# Minibinder design review: a MerR family transcriptional regulator from Sphingomonadales

Target sequence: MTKRLAIGDLARETGTKVNTIRFYEEIGLLPEALRTASGRRSYDAADLRRLAFVRHGRQLGFSIPEIRSLLALSDQPDRDCGEAAAIARAHLADIGIRIARLETLRSALTEVATSCEGGRAAECRVIEAIAGTELALQTD

Starting binder: GPLSPEERAILRYLAEKYGVLSAEVYSGLERVARFAAREGLSLEEAEELWVEYSFMYFPNYPFKNR

Modelled complex:
């Protein structure tokens, strides 16, 4: 037998607030819910899997446009998986850029901590690292 | 279309609290504000949606403490 879930059950099983589920329907991440005779939203196992997919994509840091593209590929199982791999590679490249910027800041903070023990606090390497990050963003 | 007074109030509240860094951020704020006004959400509920949406849409965007 196919089990039907109310929106509250779907929310609990996926760790997603009811208003977020409704908003995902509004923006097309989830299809419009079927309604019971009483007008309440009704969901099946496919809806649960789709919302779980969205939730997991969020946890991995994928953007809404990326999740939307990945869902579109999942909806068409005969399509080439290479498109999904390309989306993942672009996301990895973005994560790599963010990590490199954080590593620059970490190095600057390490030098400041070491230099302060040596007494040269006049030049602030944290500000230089932040300034360099801002300059890199401006040149991009 | 132009924002209703309710939509504008929600958008202003969120924009003042989280900042508007780009046209894309503004467009997202608009979308959340319109949905929240239409569905009768409180400012707190609209804020929760904005945090969720902005995290997924603008991963470098500053967020409230989670």
């Amino acid at each position: 037998m196919t089990k039907r879930l109310a929106i509250g059950d779907l929310a609990r099983e996926t760790g997603t607030k009811v208003n977020t589920i409704r908003f995902y329907e509004e923006i097309g991440l989830l299809p419009e819910a079927l309604r019971t005779a009483s007008g309440r939203r009704s969901y099946d196992a496919a809806d649960l899997r789709r919302l779980a997919f969205v939730r997991h994509g969020r946890q991995l840091g994928f953007s809404i446009p990326e999740i939307r593209s990945l869902l579109a590929l999942s909806d068409q199982p005969d399509r080439d998986c290479g498109e999904a791999a390309a989306i993942a590679r672009a996301h990895l490249a973005d994560i790599g850029i963010r990590i490199a910027r954080l590593e620059t800041l970490r190095s600057a903070l390490t030098e400041v901590a070491t230099s302060c023990e040596g007494g040269r606090a006049a030049e602030c390497r944290v500000i230089e690292a932040i300034a360099g990050t801002e300059l890199a963003l401006q040149t991009d | 279309g132009p924002l209703s007074p309710e939509e504008r109030a929600i958008l202003r509240y969120l924009a003042e609290k989280y900042g508007v860094l780009s046209a894309e951020v503004y467009s997202g704020l608009e979308r959340v504000a319109r949905f929240a006004a239409r569905e009768g959400l409180s400012l707190e509920e609209a804020e929760e949606l904005w945090v969720e949406y902005s995290f997924m849409y603008f991963p470098n965007y500053p967020f409230k403490n989670r």

All structures and binding effects described here are computed predictions, and none has been measured in a laboratory.

## The charged contacts and the binder's second helix

In round 1, E52D appears to improve predicted binding to the target. In the binder's third helix, E52 hydrogen bonds to target Y24 and forms a salt bridge with target R58. The shorter aspartate hydrogen bonds to target T20 instead, the pose shifts, and binder E48 loses its salt bridge to target K17. Keeping the charge on a shorter side chain may let the helix seat better. E52D joins the parent, the best design so far.

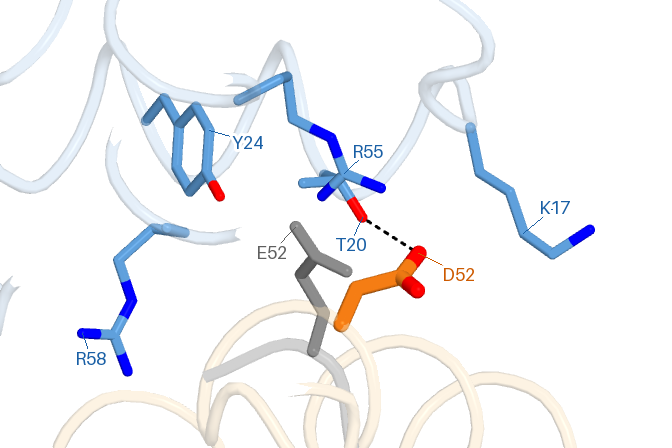
E52D with target K17, T20, Y24, R55 and R58, showing the old side chain in gray, the new one in orange and the target's residues in blue. Here and below, any dashes link polar atoms that lie close in one sampled model; only those that persist from model to model count as bonds in the text.

For round 2, the model says R31L weakens the interface. R31, in the binder's second helix, rests against target F23 and lies near the like charge of target R68. Leucine would remove that possible repulsion, yet the variant cannot be placed reliably on the target. The parent keeps R31.

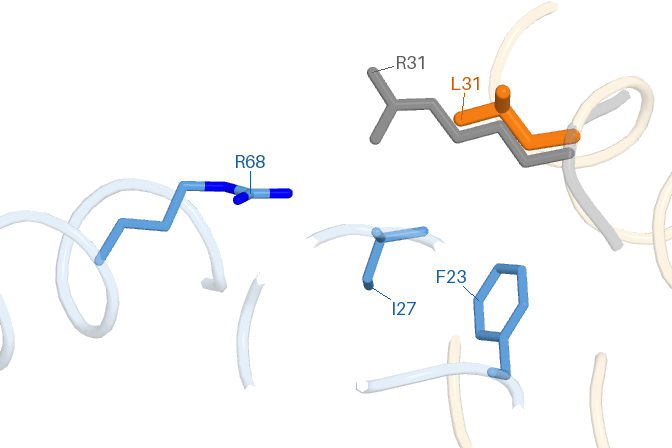
R31L with target F23, I27 and R68.

Predicted affinity after F35P, in round 3, is sharply reduced. Binder F35 lies across target R22, F23 and E26, and with proline there is no dependable pose. Proline both removes the aromatic surface and tends to break helices, so either effect could be responsible. F35 stays.

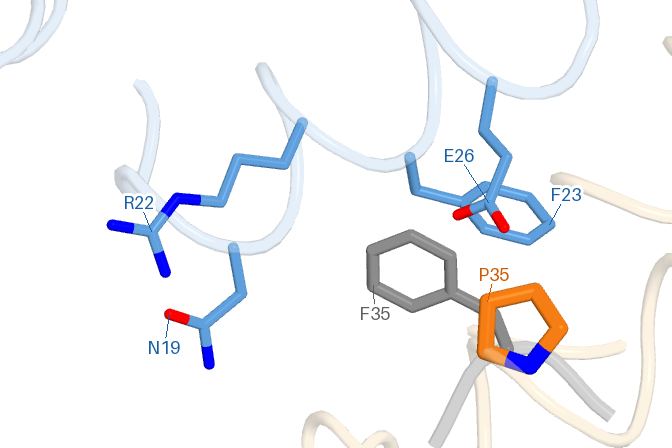
F35P with target N19, R22, F23 and E26.

By the computation, F58A in round 4 appears to be neutral. Neither side chain at this binder loop position holds a lasting contact with the target. The pose shifts and binder E48 regains its salt bridge to target K17, but without a clear net benefit, so the mutation is not carried forward.

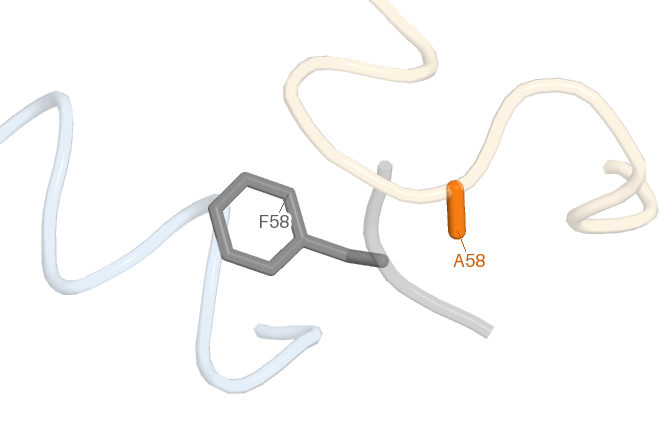
F58A, with the old binder laid onto the new pose and no target residue near enough to draw.

The E48R mutation of round 5 is predicted to compromise affinity severely. In the parent, E48 on the third helix only grazes target K17, yet the arginine variant has no reliable placement. Putting a positive charge beside that lysine probably causes repulsion, suggesting that charge matters even where contact is light. E48 is retained.

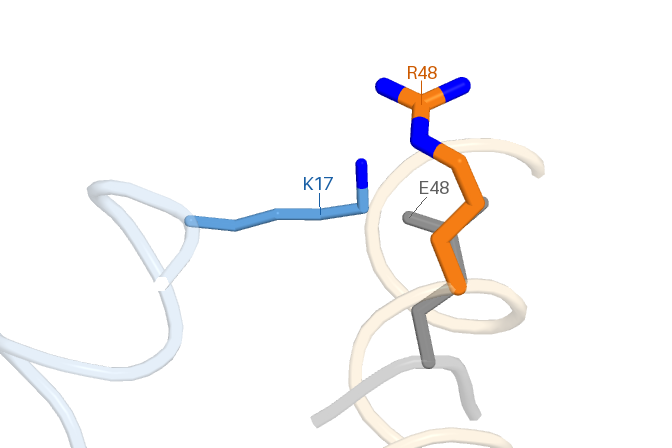
E48R with target K17.

## The surface around target N19, F23 and Y24

In round 6, L49I appears to improve modelled binding. On the binder's third helix, leucine touches target T20 and F23, while isoleucine touches target N19 and F23. The pose shifts, and binder D52 gains a hydrogen bond to target Y24. Isoleucine is just as large but branches nearer the backbone, which may position the helix better for its neighbors. The parent now carries E52D+L49I.

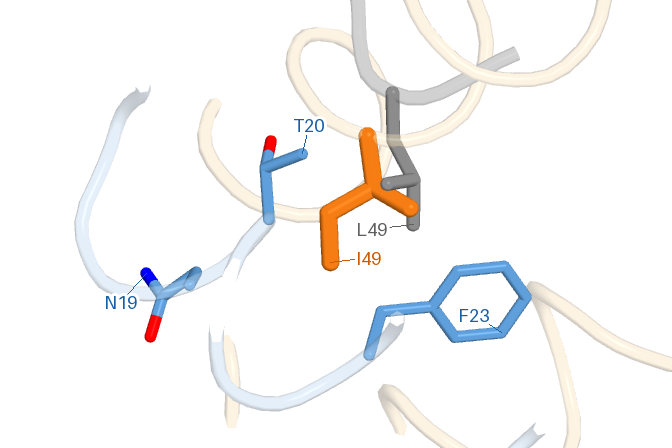
L49I with target N19, T20 and F23.

The model says D52F, in round 7, greatly weakens the interface. By now binder D52 touches target T20, hydrogen bonds to target Y24 and forms salt bridges with target R55 and R58. Phenylalanine can supply none of that polar bonding, and no trustworthy pose emerges. Taken with round 1, this suggests a site suited to a short acidic side chain. D52 stays.

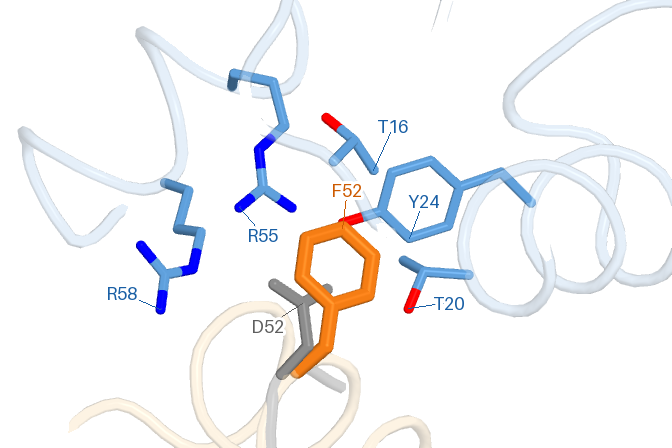
D52F laid onto the parent's pose, with target T16, T20, Y24, R55 and R58.

Computed affinity after R31L, tried on the current parent in round 8, is reduced. This time the leucine has a defined position and meets target F23, as arginine does, with no like charge near target R68. The contacts do not explain the loss, but it now appears on two different parents. R31 remains.

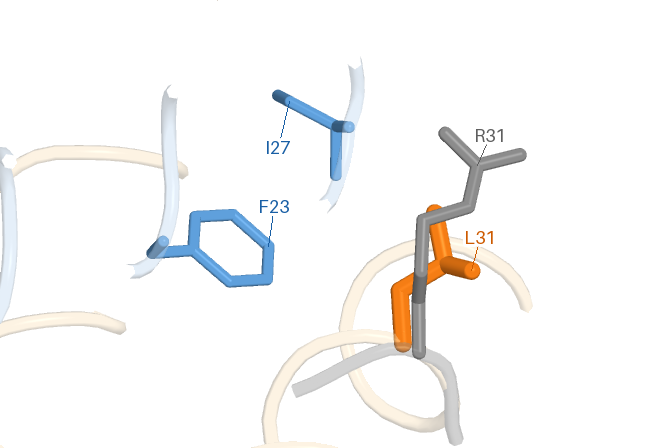
R31L with target F23 and I27.

According to the prediction, E45Y in round 9 appears to compromise binding badly. E45, in the binder's third helix, only brushes target N19, and the tyrosine variant cannot be positioned with confidence. So light a contact hardly accounts for the result, though the ring's bulk or the lost negative charge may contribute. The parent keeps E45.

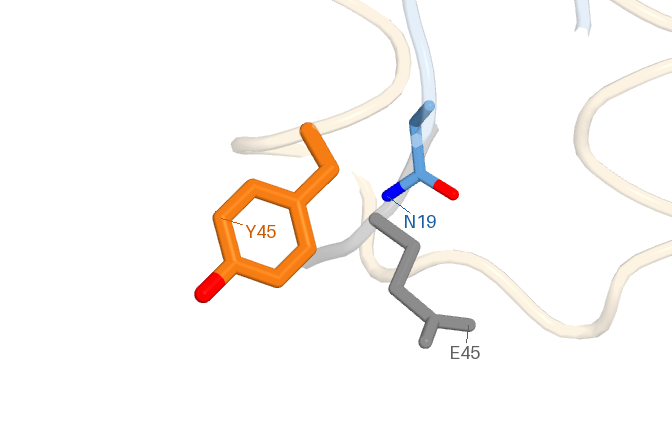
E45Y with target N19.

The I49W mutation of round 10 is expected to cost a great deal of affinity. Binder I49 fits against target N19 and F23, whereas tryptophan leaves the binding pose uncertain. Since leucine and isoleucine are both accommodated, the likely problem is an indole ring too large for the space. I49 stays.

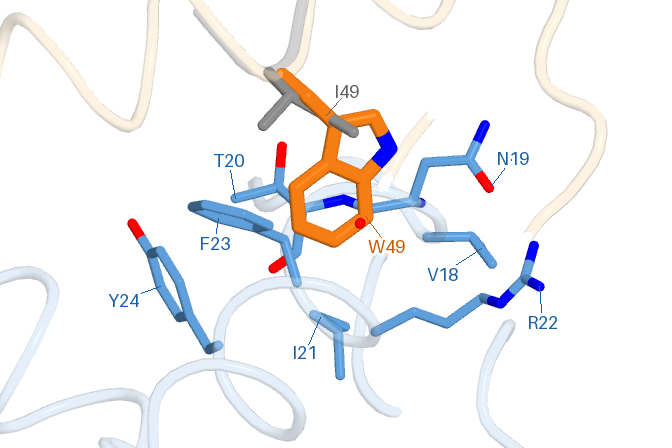
I49W laid onto the parent's pose, with target V18 through Y24.

## The patch around target I64 and the binder's tail

In round 11, M56F appears to improve predicted binding. Near the end of the binder's third helix, methionine contacts target Y24, V54, R58 and I64. Phenylalanine keeps target Y24, R58 and I64 and reaches I67 in place of V54. Its backbone no longer hydrogen bonds to that of target I64, and binder Y57 also loses contact with I64. The rigid ring may fill this largely hydrophobic patch well enough to outweigh those losses. The parent becomes E52D+L49I+M56F.

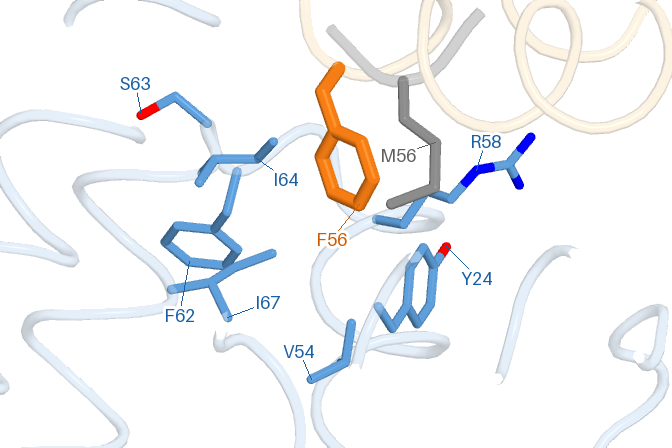
M56F with target Y24, V54, R58, F62, S63, I64 and I67.

For round 12, the model says Y53I weakens the interface. Binder Y53, on the third helix, spans target F23, I27 and I64, while isoleucine meets target F23 and Y24. In the shifted pose, binder E48 touches target K17, and binder D52 trades its bonds to target Y24, R55 and R58 for a hydrogen bond to T20. The tyrosine probably both covers hydrophobic surface and helps hold its neighbor in register. Y53 is retained.

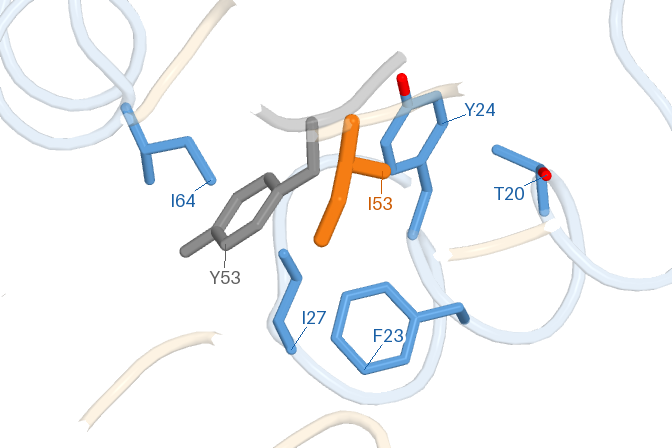
Y53I with target T20, F23, Y24, I27 and I64.

Predicted affinity after F63H, in round 13, is essentially unchanged. F63, in the binder's C-terminal loop, leans on target Q59, while histidine makes no persistent contact. Elsewhere, binder E48 comes against target K17. The loop contact seems either minor or offset by that gain, and the parent keeps F63.

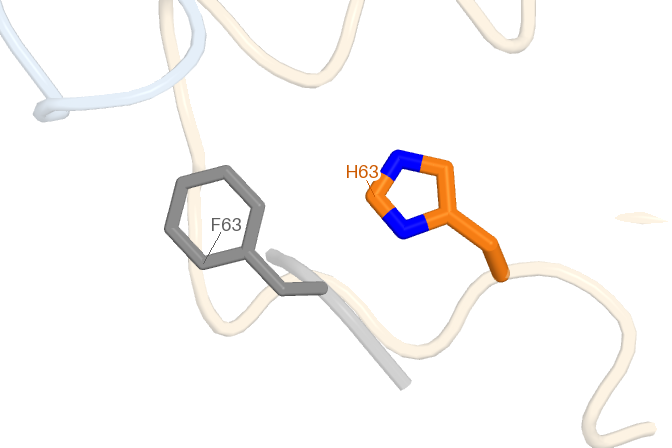
F63H, with the old binder laid onto the new pose and no target residue near enough to draw.

In the calculation for round 14, N60Q appears to be neutral. N60, in the same binder loop, rests against target R98, and the longer glutamine only skims it. Both are uncharged amides, and this peripheral contact probably contributes little. The mutation is not kept.

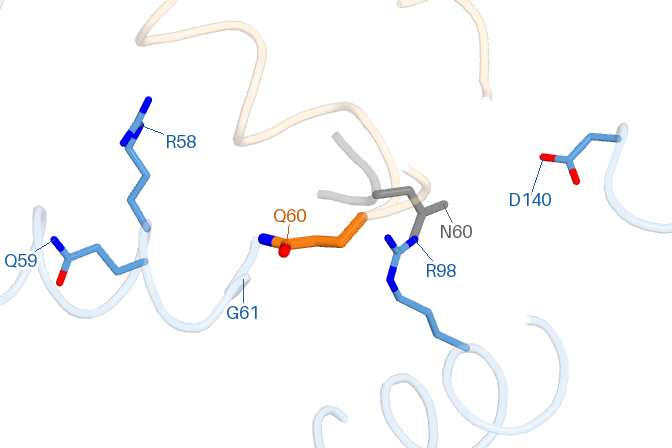
N60Q with target R58, Q59, G61, R98 and D140.

## Target F23 and the edge of the interface

The V32L mutation of round 15 is predicted to compromise affinity heavily. Both side chains contact target F23 from the binder's second helix, but with leucine the pose shifts. Binder D52 moves its hydrogen bond from target Y24 to T20, binder F55 loses target R58, and binder F56 loses target Y24. The extra bulk may be more than this spot can take. V32 stays.

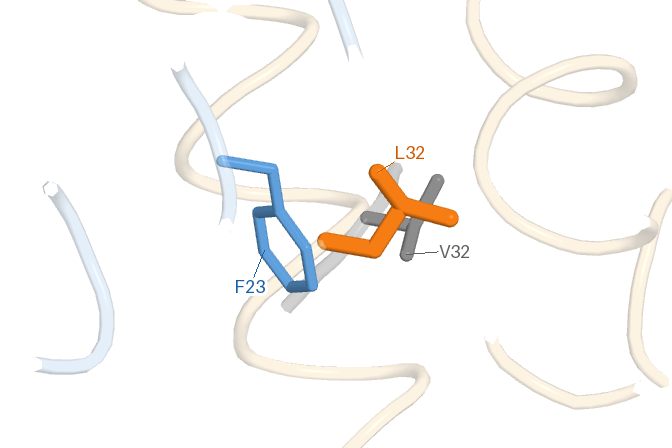
V32L with target F23.

In round 16, Y57A appears to improve computed binding. Y57, at the end of the binder's third helix, has no stable target contact in this parent, and alanine only just reaches target I64. The gains lie elsewhere: binder F56 forms a backbone hydrogen bond with target I64, and binder E48 settles against target K17 in a salt bridge. Removing an idle ring may let the helix end sit closer. Y57A joins the parent.

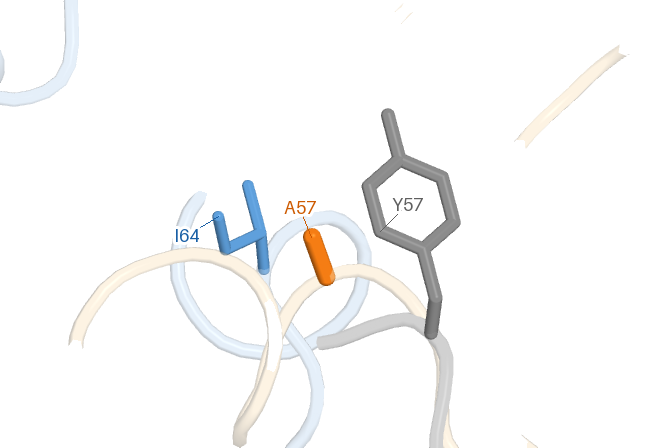
Y57A with target I64, the old binder laid onto the new pose.

The model says V32L, repeated on this parent in round 17, greatly weakens the interface. Leucine still meets target F23, but binder R31 loses its contact with that ring, while binder A57 gains one with target I64. These modest changes differ from those of round 15 and do not fully explain so large a loss, although crowding near target F23 would fit both. The parent keeps V32.

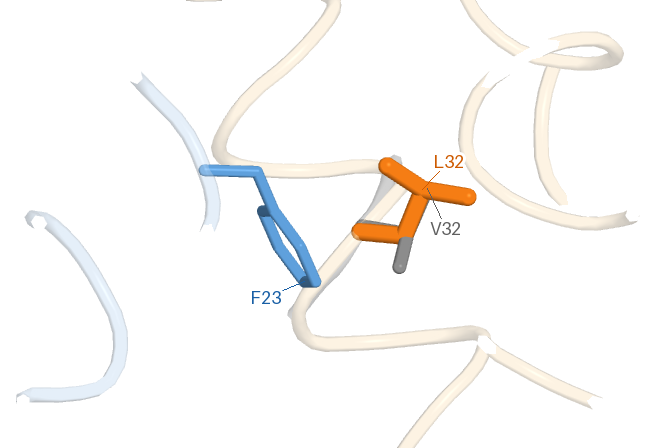
V32L with target F23.

Expected affinity after K64R, in round 18, is about the same. Neither lysine nor arginine at this position in the binder's tail makes a sustained contact with the target, and the positive charge is preserved. The mutation is not carried forward.

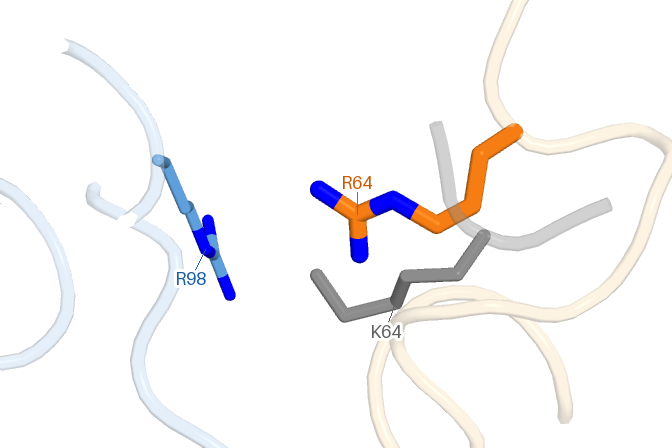
K64R with target R98.

## The whole interface

The best design overall is the round 16 variant, L49I+E52D+M56F+Y57A. It ranks far above the starting binder in predicted binding, and its interface is modelled with confidence.

Final binder: GPLSPEERAILRYLAEKYGVLSAEVYSGLERVARFAAREGLSLEEAEEIWVDYSFFAFPNYPFKNR

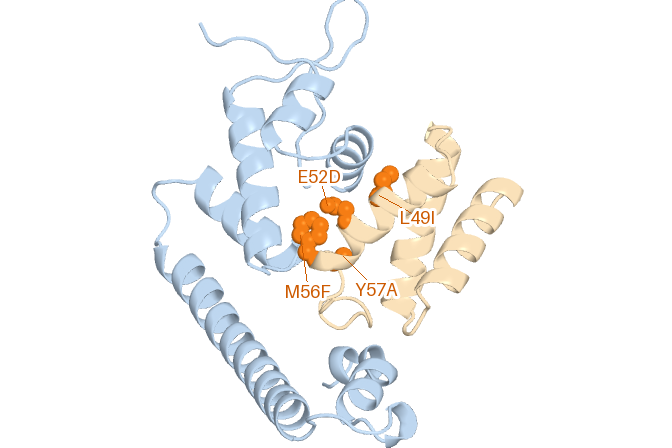
The final complex, with the target in pale blue, the binder in pale orange and the side chains that differ from the start as orange spheres.

The predictions favor a binder that surrounds target F23 with closely fitted side chains: compact, branched V32 and I49, aromatic F35 and Y53, and R31, which also reaches target I27. They also favor an aromatic ring at binder position 56. In the final complex, F56 contacts target Y24, L29, V54, R58, I64 and I67 and makes a backbone hydrogen bond to I64. Beside it, alanine is preferred to tyrosine at binder position 57.

Around this core, the modelled interface pairs binder acids with the target's basic residues. A short acid is favored at position 52, where aspartate bonds to target Y24, R55 and R58, and binder E48 pairs with target K17. Binder E39 and R38 form salt bridges with target R22 and E26 respectively, while binder L41 and F55 rest on target N19 and R58, although no round tests these positions.

The predictions disfavor added bulk at binder positions 32 and 49, proline at 35, a positive charge at 48, aromatic rings in place of the acids at 45 and 52, leucine at 31 and isoleucine at 53. The mutations tried at tail positions 58, 60, 63 and 64 make little difference, so predicted binding seems to rest mainly on the fit and charge of the binder's second and third helices.